Mutating a nanobody against a Novipirellula HEAT repeat protein

The target is a HEAT repeat domain-containing protein from Novipirellula: MDDARRFGELFTPELQQECALWTDREPITESEETSAFYFATGVLDELDLLQSDDNGNAVNSYIEALTKFGSYRLASERMHAAKLLADFGVNGSNTIEPLRTALDDEDHRVRVWAHFAIYKIDGGDQSQIESIRVYLNDADNEVRTEAATALGQIGPNAVCGIPELVDLIEDPHQDEFDVPIFMEALASIGADNSLARKALKRATQSDNEWIRNEASEILESMTDD

The starting nanobody, numbered sequentially along its chain: QVQLQESGGGLVQAGGSLRLSCAASGNTSSIKIMGWYRQAPGKEREFVASIYRLGYARYADSVKGRFTISRDNAKNTVYLQMNSLKPEDTAVYYCAVTKRYIRNFSDEDAYWGQGTQVTVSS

Co-folded model of the target and the binder:
Amino acid sequence: MDDARRFGELFTPELQQECALWTDREPITESEETSAFYFATGVLDELDLLQSDDNGNAVNSYIEALTKFGSYRLASERMHAAKLLADFGVNGSNTIEPLRTALDDEDHRVRVWAHFAIYKIDGGDQSQIESIRVYLNDADNEVRTEAATALGQIGPNAVCGIPELVDLIEDPHQDEFDVPIFMEALASIGADNSLARKALKRATQSDNEWIRNEASEILESMTDD
Amino acid sequence: QVQLQESGGGLVQAGGSLRLSCAASGNTSSIKIMGWYRQAPGKEREFVASIYRLGYARYADSVKGRFTISRDNAKNTVYLQMNSLKPEDTAVYYCAVTKRYIRNFSDEDAYWGQGTQVTVSS
Repeated sequence: MDDARRFGELFTPELQQECALWTDREPITESEETSAFYFATGVLDELDLLQSDDNGNAVNSYIEALTKFGSYRLASERMHAAKLLADFGVNGSNTIEPLRTALDDEDHRVRVWAHFAIYKIDGGDQSQIESIRVYLNDADNEVRTEAATALGQIGPNAVCGIPELVDLIEDPHQDEFDVPIFMEALASIGADNSLARKALKRATQSDNEWIRNEASEILESMTDD
Repeated sequence: QVQLQESGGGLVQAGGSLRLSCAASGNTSSIKIMGWYRQAPGKEREFVASIYRLGYARYADSVKGRFTISRDNAKNTVYLQMNSLKPEDTAVYYCAVTKRYIRNFSDEDAYWGQGTQVTVSS
């Protein structure tokens, strides 16, 4: 309720004009880029509510404003923008083109979320899932956890990632902090998959007490459903 | 919704100690991870430490051995004990919590505090 009232205040004509000013004007400082990003992401979050009103012109205006900032934003901000564009769904080449460019981003986390966003926007193409699956084997554990999170958010359609997630969970050199991340993704993808359920069952017998406890909670939530 | 209230920041001489606290209120029953991030002027927000509900913790390399994260689940409160402080630890420290299993917190995955200033003078 408080978010809905605040959201209405954010969609004034002044807000729309300010967003356009941030995207179409002079070079801006890193601090101004950060502020515009938070401003635009706040607007995009609330635009999910407005998208139900089928106002494609307003939605396209805000998406275009965000994509003009991508070329000089921090990697974390580019990754966040890709995630938010995925939530917006459905619109045309003005969002797809920036996302396709982001598939070659220097930061592999941005690539993962660009694939995810294209998957969500462009009809659920299996090739995007298979592209994300490649990043489960990235050398950087931050990339691996982002890939797992993205596949988990896709859900059961990402069954092709189950073997790699099992390998990540059972790798004896795995960062133990990351194991529940992979287990949650595995559970989201494979609630009705015997390989996934057997791997989570094995995790409840782990020598590591912490992993046993988290695996037991995750497996119990799957059984109740 | 979850609301966060931070305390414990301030000015301290190099080598000194501070303890930050952050209390979570609202719909807190499903919080998986609580943590601390920091942002110095002109730099990206960076990870400091995070802790799972059952006590398993992760630290940034720059603070290992000097900082200790802990949480009191009954109070929905996370603490950061900062020892052997250095001028480069000067930053705004943000409390954050998430209801998901994630490594790095983001604006859409976590609830964030307003931040508390820590200044370490030489």

All structures here are computed, so every effect on binding is a prediction rather than a measurement.

Candidate 1. The mutations are I to W at position 33 in CDR1 and, in CDR3, R to H at 103 and D to N at 107. Binder I33 rests on target F177, R103 forms salt bridges with target D175 and D178, and D107 has no regular partner. The candidate ranks far worse than the start and cannot be placed reliably on the target. Mostly neutral histidine may be a poor substitute for arginine among acids, though the bulky tryptophan could also contribute.

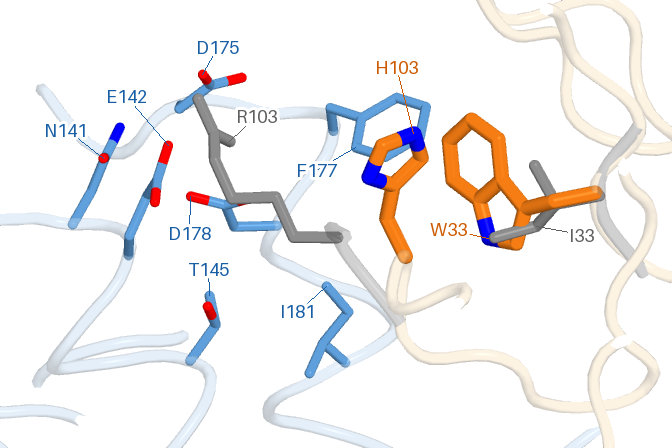
R to H at 103 and I to W at 33, overlaid on the starting pose (old side chains gray, new orange), with target D175, F177 and D178 in blue. Throughout, dashed lines are the polar contacts of just the one model drawn; the text follows the consensus of the predictions, so the two can differ.

Candidate 2. Next come R to F at position 53 in CDR2 and N to R at 104 in CDR3. Binder R53 pairs with target E217, while N104 hydrogen-bonds to target E142. This ranks far worse than the start, with no dependable binding geometry. Phenylalanine cannot replace the salt bridge, and arginine may be too long for the asparagine's site.

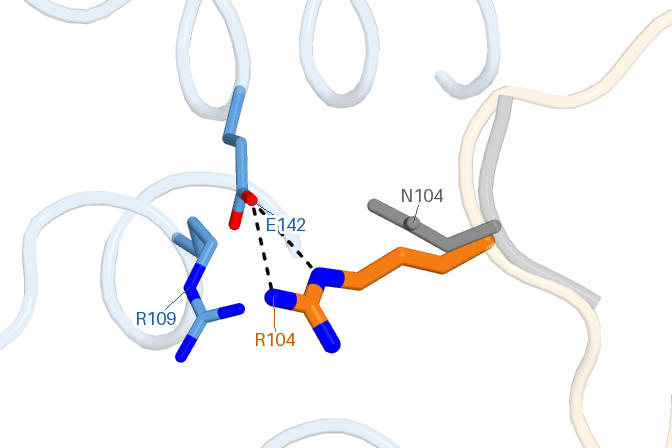
N to R at 104, with target R109 and E142.

Candidate 3. This combines Y to L at position 56 in CDR2 with S to H at 106 in CDR3. Binder Y56 lies against target E176, F177 and W210, hydrogen-bonding to E176; S106 makes no lasting contact. It ranks better and becomes the current lead. In a shifted pose, L56 keeps those neighbors without the hydrogen bond, and binder I33 leaves F177. H106 reaches target M79 and hydrogen-bonds to target E146, a new foothold that may explain the gain.

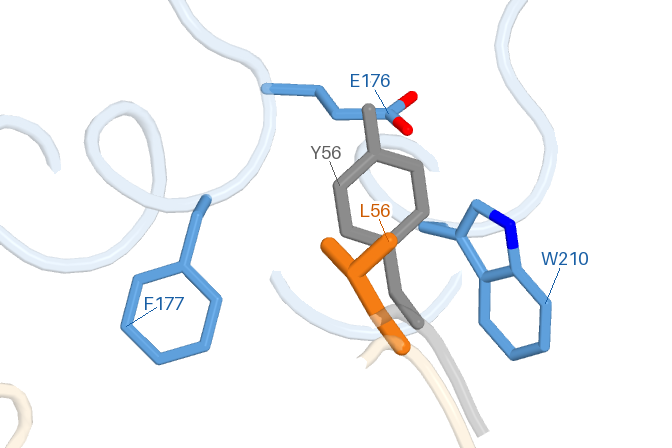
Y to L at 56, with target E176, F177 and W210.

Candidate 4. The mutations are G to Y at position 55 in CDR2 and F to G at 105 in CDR3. Binder G55 grazes target W210, and F105 has no consistent target partner. Ranking far worse than the current lead, the candidate finds no convincing placement. Contacts do not explain this; removing or adding glycine may alter loop shape.

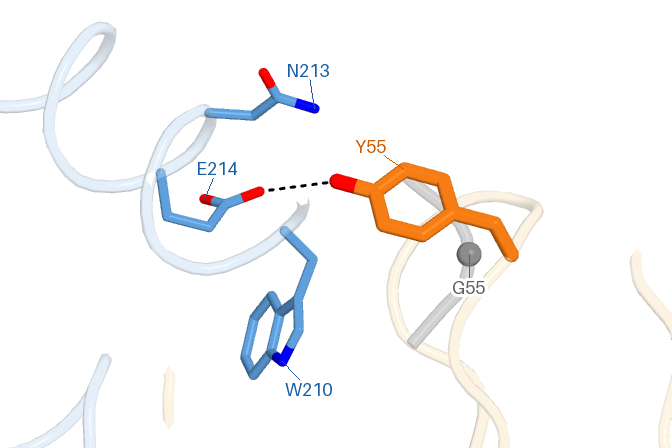
G to Y at 55, with target W210, N213 and E214.

Candidate 5. Here G to R at position 55 joins Y to R at 101 and R to T at 103. Binder G55 borders target W210, and R103 pairs with target E142, D175 and D178. Y101, in CDR3, nestles against target P180, I181 and I218 and hydrogen-bonds to E184 and E214. The result ranks far worse, and its pose is uncertain. Likely costs are putting a charge against a hydrophobic patch and removing one from an acidic cluster.

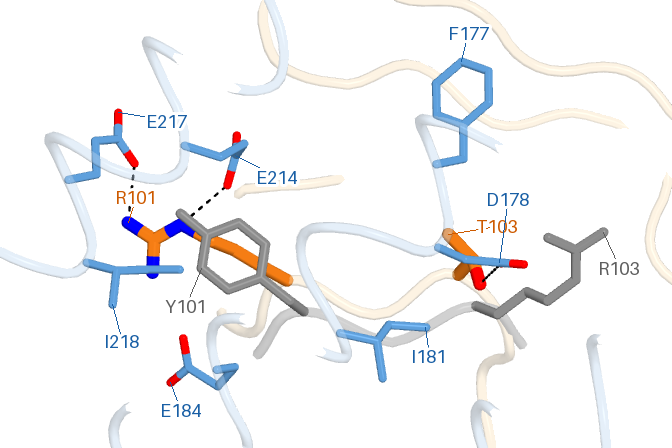
Y to R at 101 and R to T at 103, with target D178, I181, E184 and E214.

Candidate 6. This makes L to K at position 56, plus I to L at 102 and D to P at 107 in CDR3. Binder L56 contacts target E176, F177 and W210, I102 skims target F177 and I181, and D107 remains unengaged. It ranks better, and all three mutations carry forward. K56 forms a salt bridge with E176 while keeping its aromatic neighbors, L102 stays peripheral, and P107 meets target Y38. As the pose moves, binder L54 gains target E214 and E217, while Y52 loses its hydrogen bond to target F177. Charge pairing or a proline-stiffened loop could be responsible.

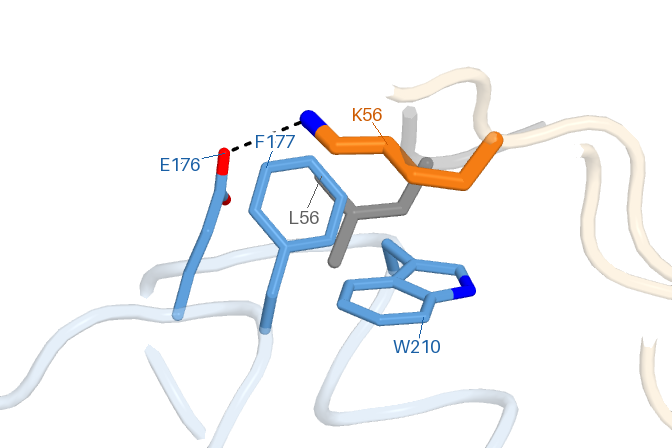
L to K at 56, with target E176, F177 and W210.

Candidate 7. The mutations are A to L at position 57 in CDR2, and Y to M at 101 and E to N at 108 in CDR3. Binder A57 brushes target F177, Y101 covers the hydrophobic patch and bonds to target E214, and E108 engages target H80 and K83. It ranks about the same, so the current lead stays. M101 retains most of the packing and the backbone hydrogen bond to target E184, but not the bond to E214; L57 and N108 make only faint contact. A new salt bridge from binder K32 to E184 may offset the losses.

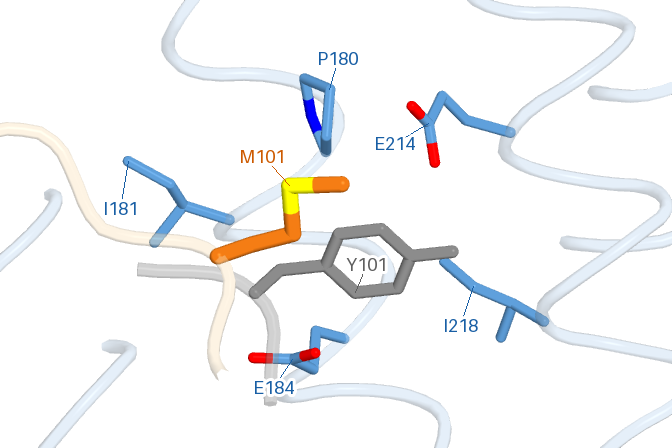
Y to M at 101, with target P180, I181, E184 and E214.

Candidate 8. This combines I to L at position 33, K to L at 56 and E to T at 108. Binder I33 lacks a stable contact, K56 pairs with target E176, and E108 bonds to target H80 and K83. The candidate ranks better and takes over as the current lead. L33 grazes target F177, L56 lies against target E176, F177 and W210, and T108 meets target L84. Binder K32 now pairs with target E184, and Y52 regains its bond to F177. Since K56 and E108 give up salt bridges, the benefit may come from reseating the whole binder.

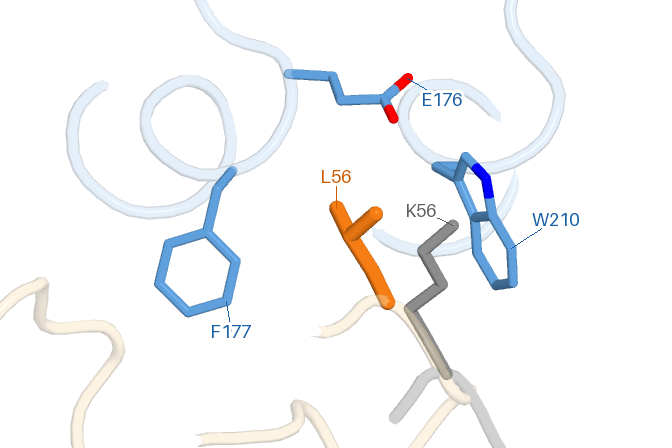
K to L at 56, with target E176, F177 and W210.

Candidate 9. Next are G to N at position 55, N to Y at 104 and P to E at 107. The old residues respectively brush target W210, hydrogen-bond to E142 and lean on H80. This ranks far worse. Y104 touches E142 without the hydrogen bond, N55 and E107 find no steady partners, and binder R103 loses its salt bridge to E142. Disrupted polar contacts or altered loop shapes are plausible causes.

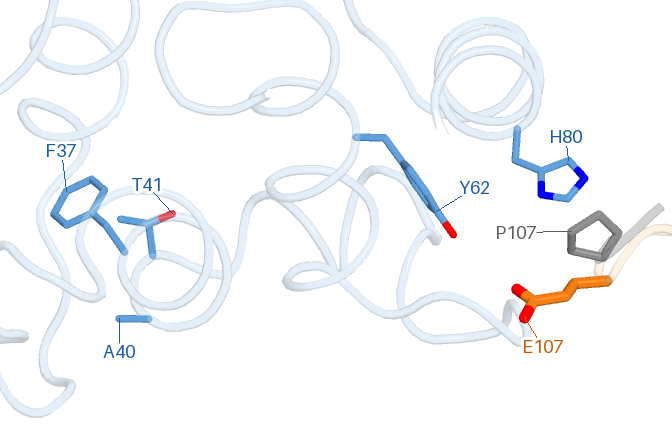
P to E at 107, with target F37 and H80.

Candidate 10. The mutations are L to S at position 54 in CDR2, L to Y at 56 and H to S at 106. Binder L54 lies along target N213, E214 and E217, L56 meets target E176, F177 and W210, and H106 bonds to target E146. Against the current lead, it ranks worse. S54 hydrogen-bonds to E214 and Y56 keeps the aromatic contacts, but the E146 bond and binder K32's salt bridge disappear. The smaller serines probably give up more than they add.

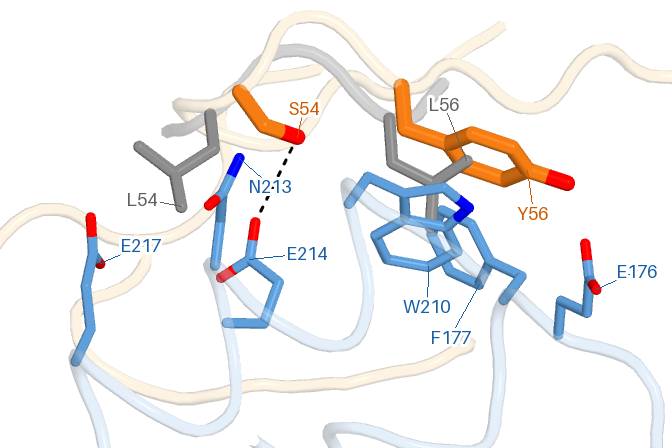
L to Y at 56 and L to S at 54, with target F177, W210 and E214.

Candidate 11. This makes S to L at position 50 and Y to F at 52 in CDR2, plus R to K at 100 in CDR3. Binder S50 skims target F177, Y52 rests on target F177 and P180 and hydrogen-bonds to the F177 backbone, and R100 contacts target Q153. It ranks far worse. L50 presses against F177, but F52 lacks the hydrogen bond, K100 scarcely reaches Q153, and binder K32 loses its salt bridge. Extra hydrophobic contact apparently fails to compensate.

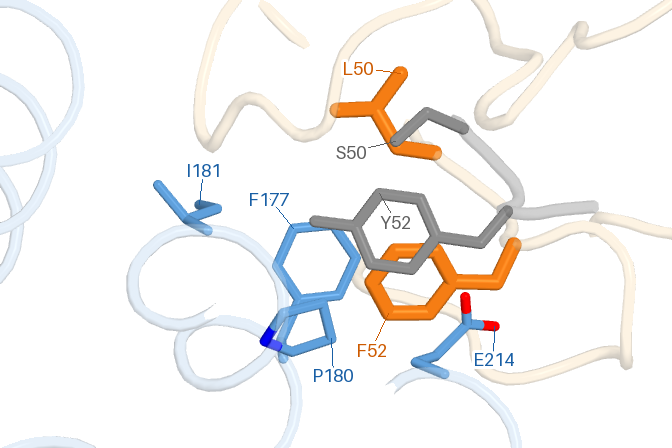
Y to F at 52 and S to L at 50, with target F177 and P180.

Candidate 12. Here K to Y at position 32 in CDR1 accompanies Y to I at 52. Binder K32 pairs with target E184, and Y52 holds target F177 and P180. The candidate ranks far worse, and no trustworthy pose emerges. Losing the positive charge, the hydrogen-bonding aromatic side chain, or both is the likely reason.

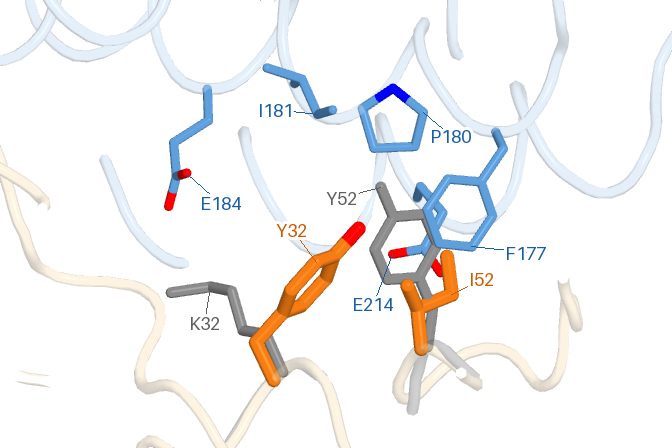
Y to I at 52 and K to Y at 32, overlaid on the current lead's pose, with target F177, P180 and E184.

Candidate 13. The mutations are R to N at position 53, G to I at 55 and P to F at 107. The old residues respectively pair with target E217, graze W210 and contact H80. The combination ranks far worse. F107 adds target F37, but N53 loses the salt bridge, I55 finds no partner, binder L54 leaves target N213 and E214, and binder K32 separates from target E184. A displaced CDR2 may outweigh the new aromatic contact.

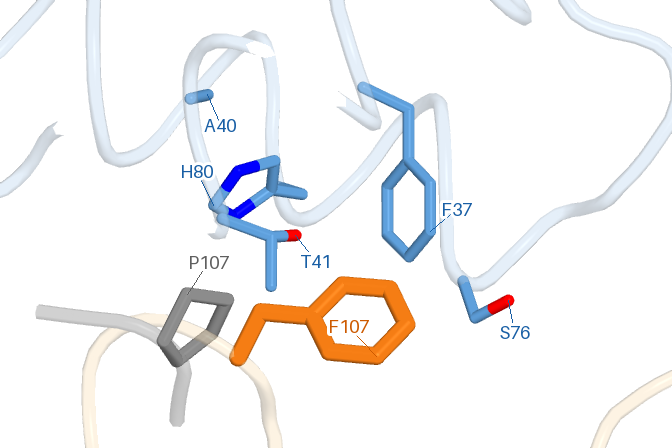
P to F at 107, with target F37 and H80.

Candidate 14. This makes Y to F at position 52 and R to K at 100, retaining binder S50. As before, Y52 bonds to the target F177 backbone and R100 meets target Q153. It ranks worse. F52 preserves the ring contacts without the hydrogen bond, K100 makes only light contact, and binder K32 and R103 lose salt bridges to target E184 and E142, respectively. The missing hydroxyl is a plausible cause, though it is not tested alone. The larger drop in candidate 11 suggests that L50 adds harm in this background.

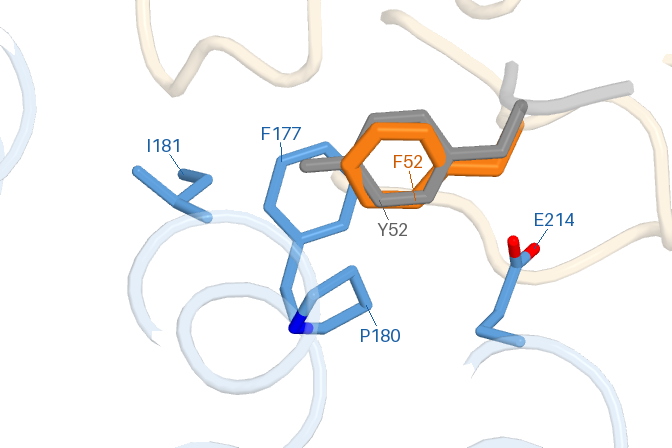
Y to F at 52, with target F177 and P180.

Candidate 8 is the best overall, ranking far better than the start with a confidently predicted interface. It differs from the start by L33, L56, L102, H106, P107 and T108.

Its sequence: QVQLQESGGGLVQAGGSLRLSCAASGNTSSIKLMGWYRQAPGKEREFVASIYRLGLARYADSVKGRFTISRDNAKNTVYLQMNSLKPEDTAVYYCAVTKRYLRNFHPTDAYWGQGTQVTVSS

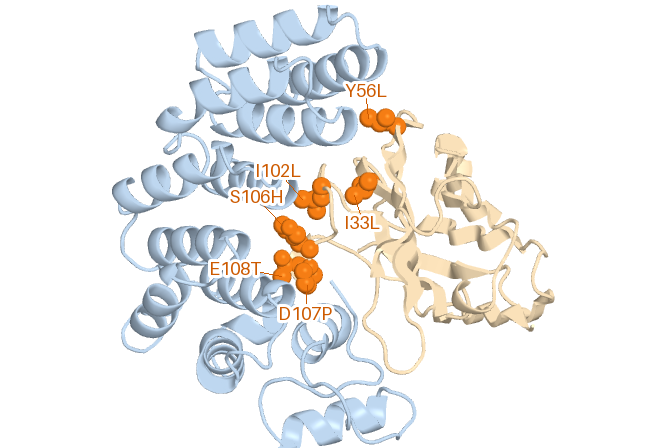
The final complex, with the target pale blue, the binder pale orange and side chains that differ from the start as orange spheres.

For this target, the predictions favor positive charges facing its acidic surface: binder R103 at target E142, D175 and D178, R53 at target E217, and K32 at target E184. They also favor covering the target's hydrophobic F177, P180, I181 and W210 with binder Y52, L56 and Y101, with L54 alongside. The tyrosines add hydrogen bonds, although methionine appears tolerable at 101, as does lysine at 56. In CDR3, polar N104 and H106 suit target E142 and E146, compact P107 and T108 fit target H80 and L84, and acidic D109 pairs with target K83.

The predictions discourage removing the binder's arginines at 53 and 103, replacing Y52, or enlarging S50, G55 or N104. Because mutations arrive in groups, most of these preferences are inferences from combinations. Together they suggest that new packing is seldom worth disturbing the existing polar contacts or loop shapes.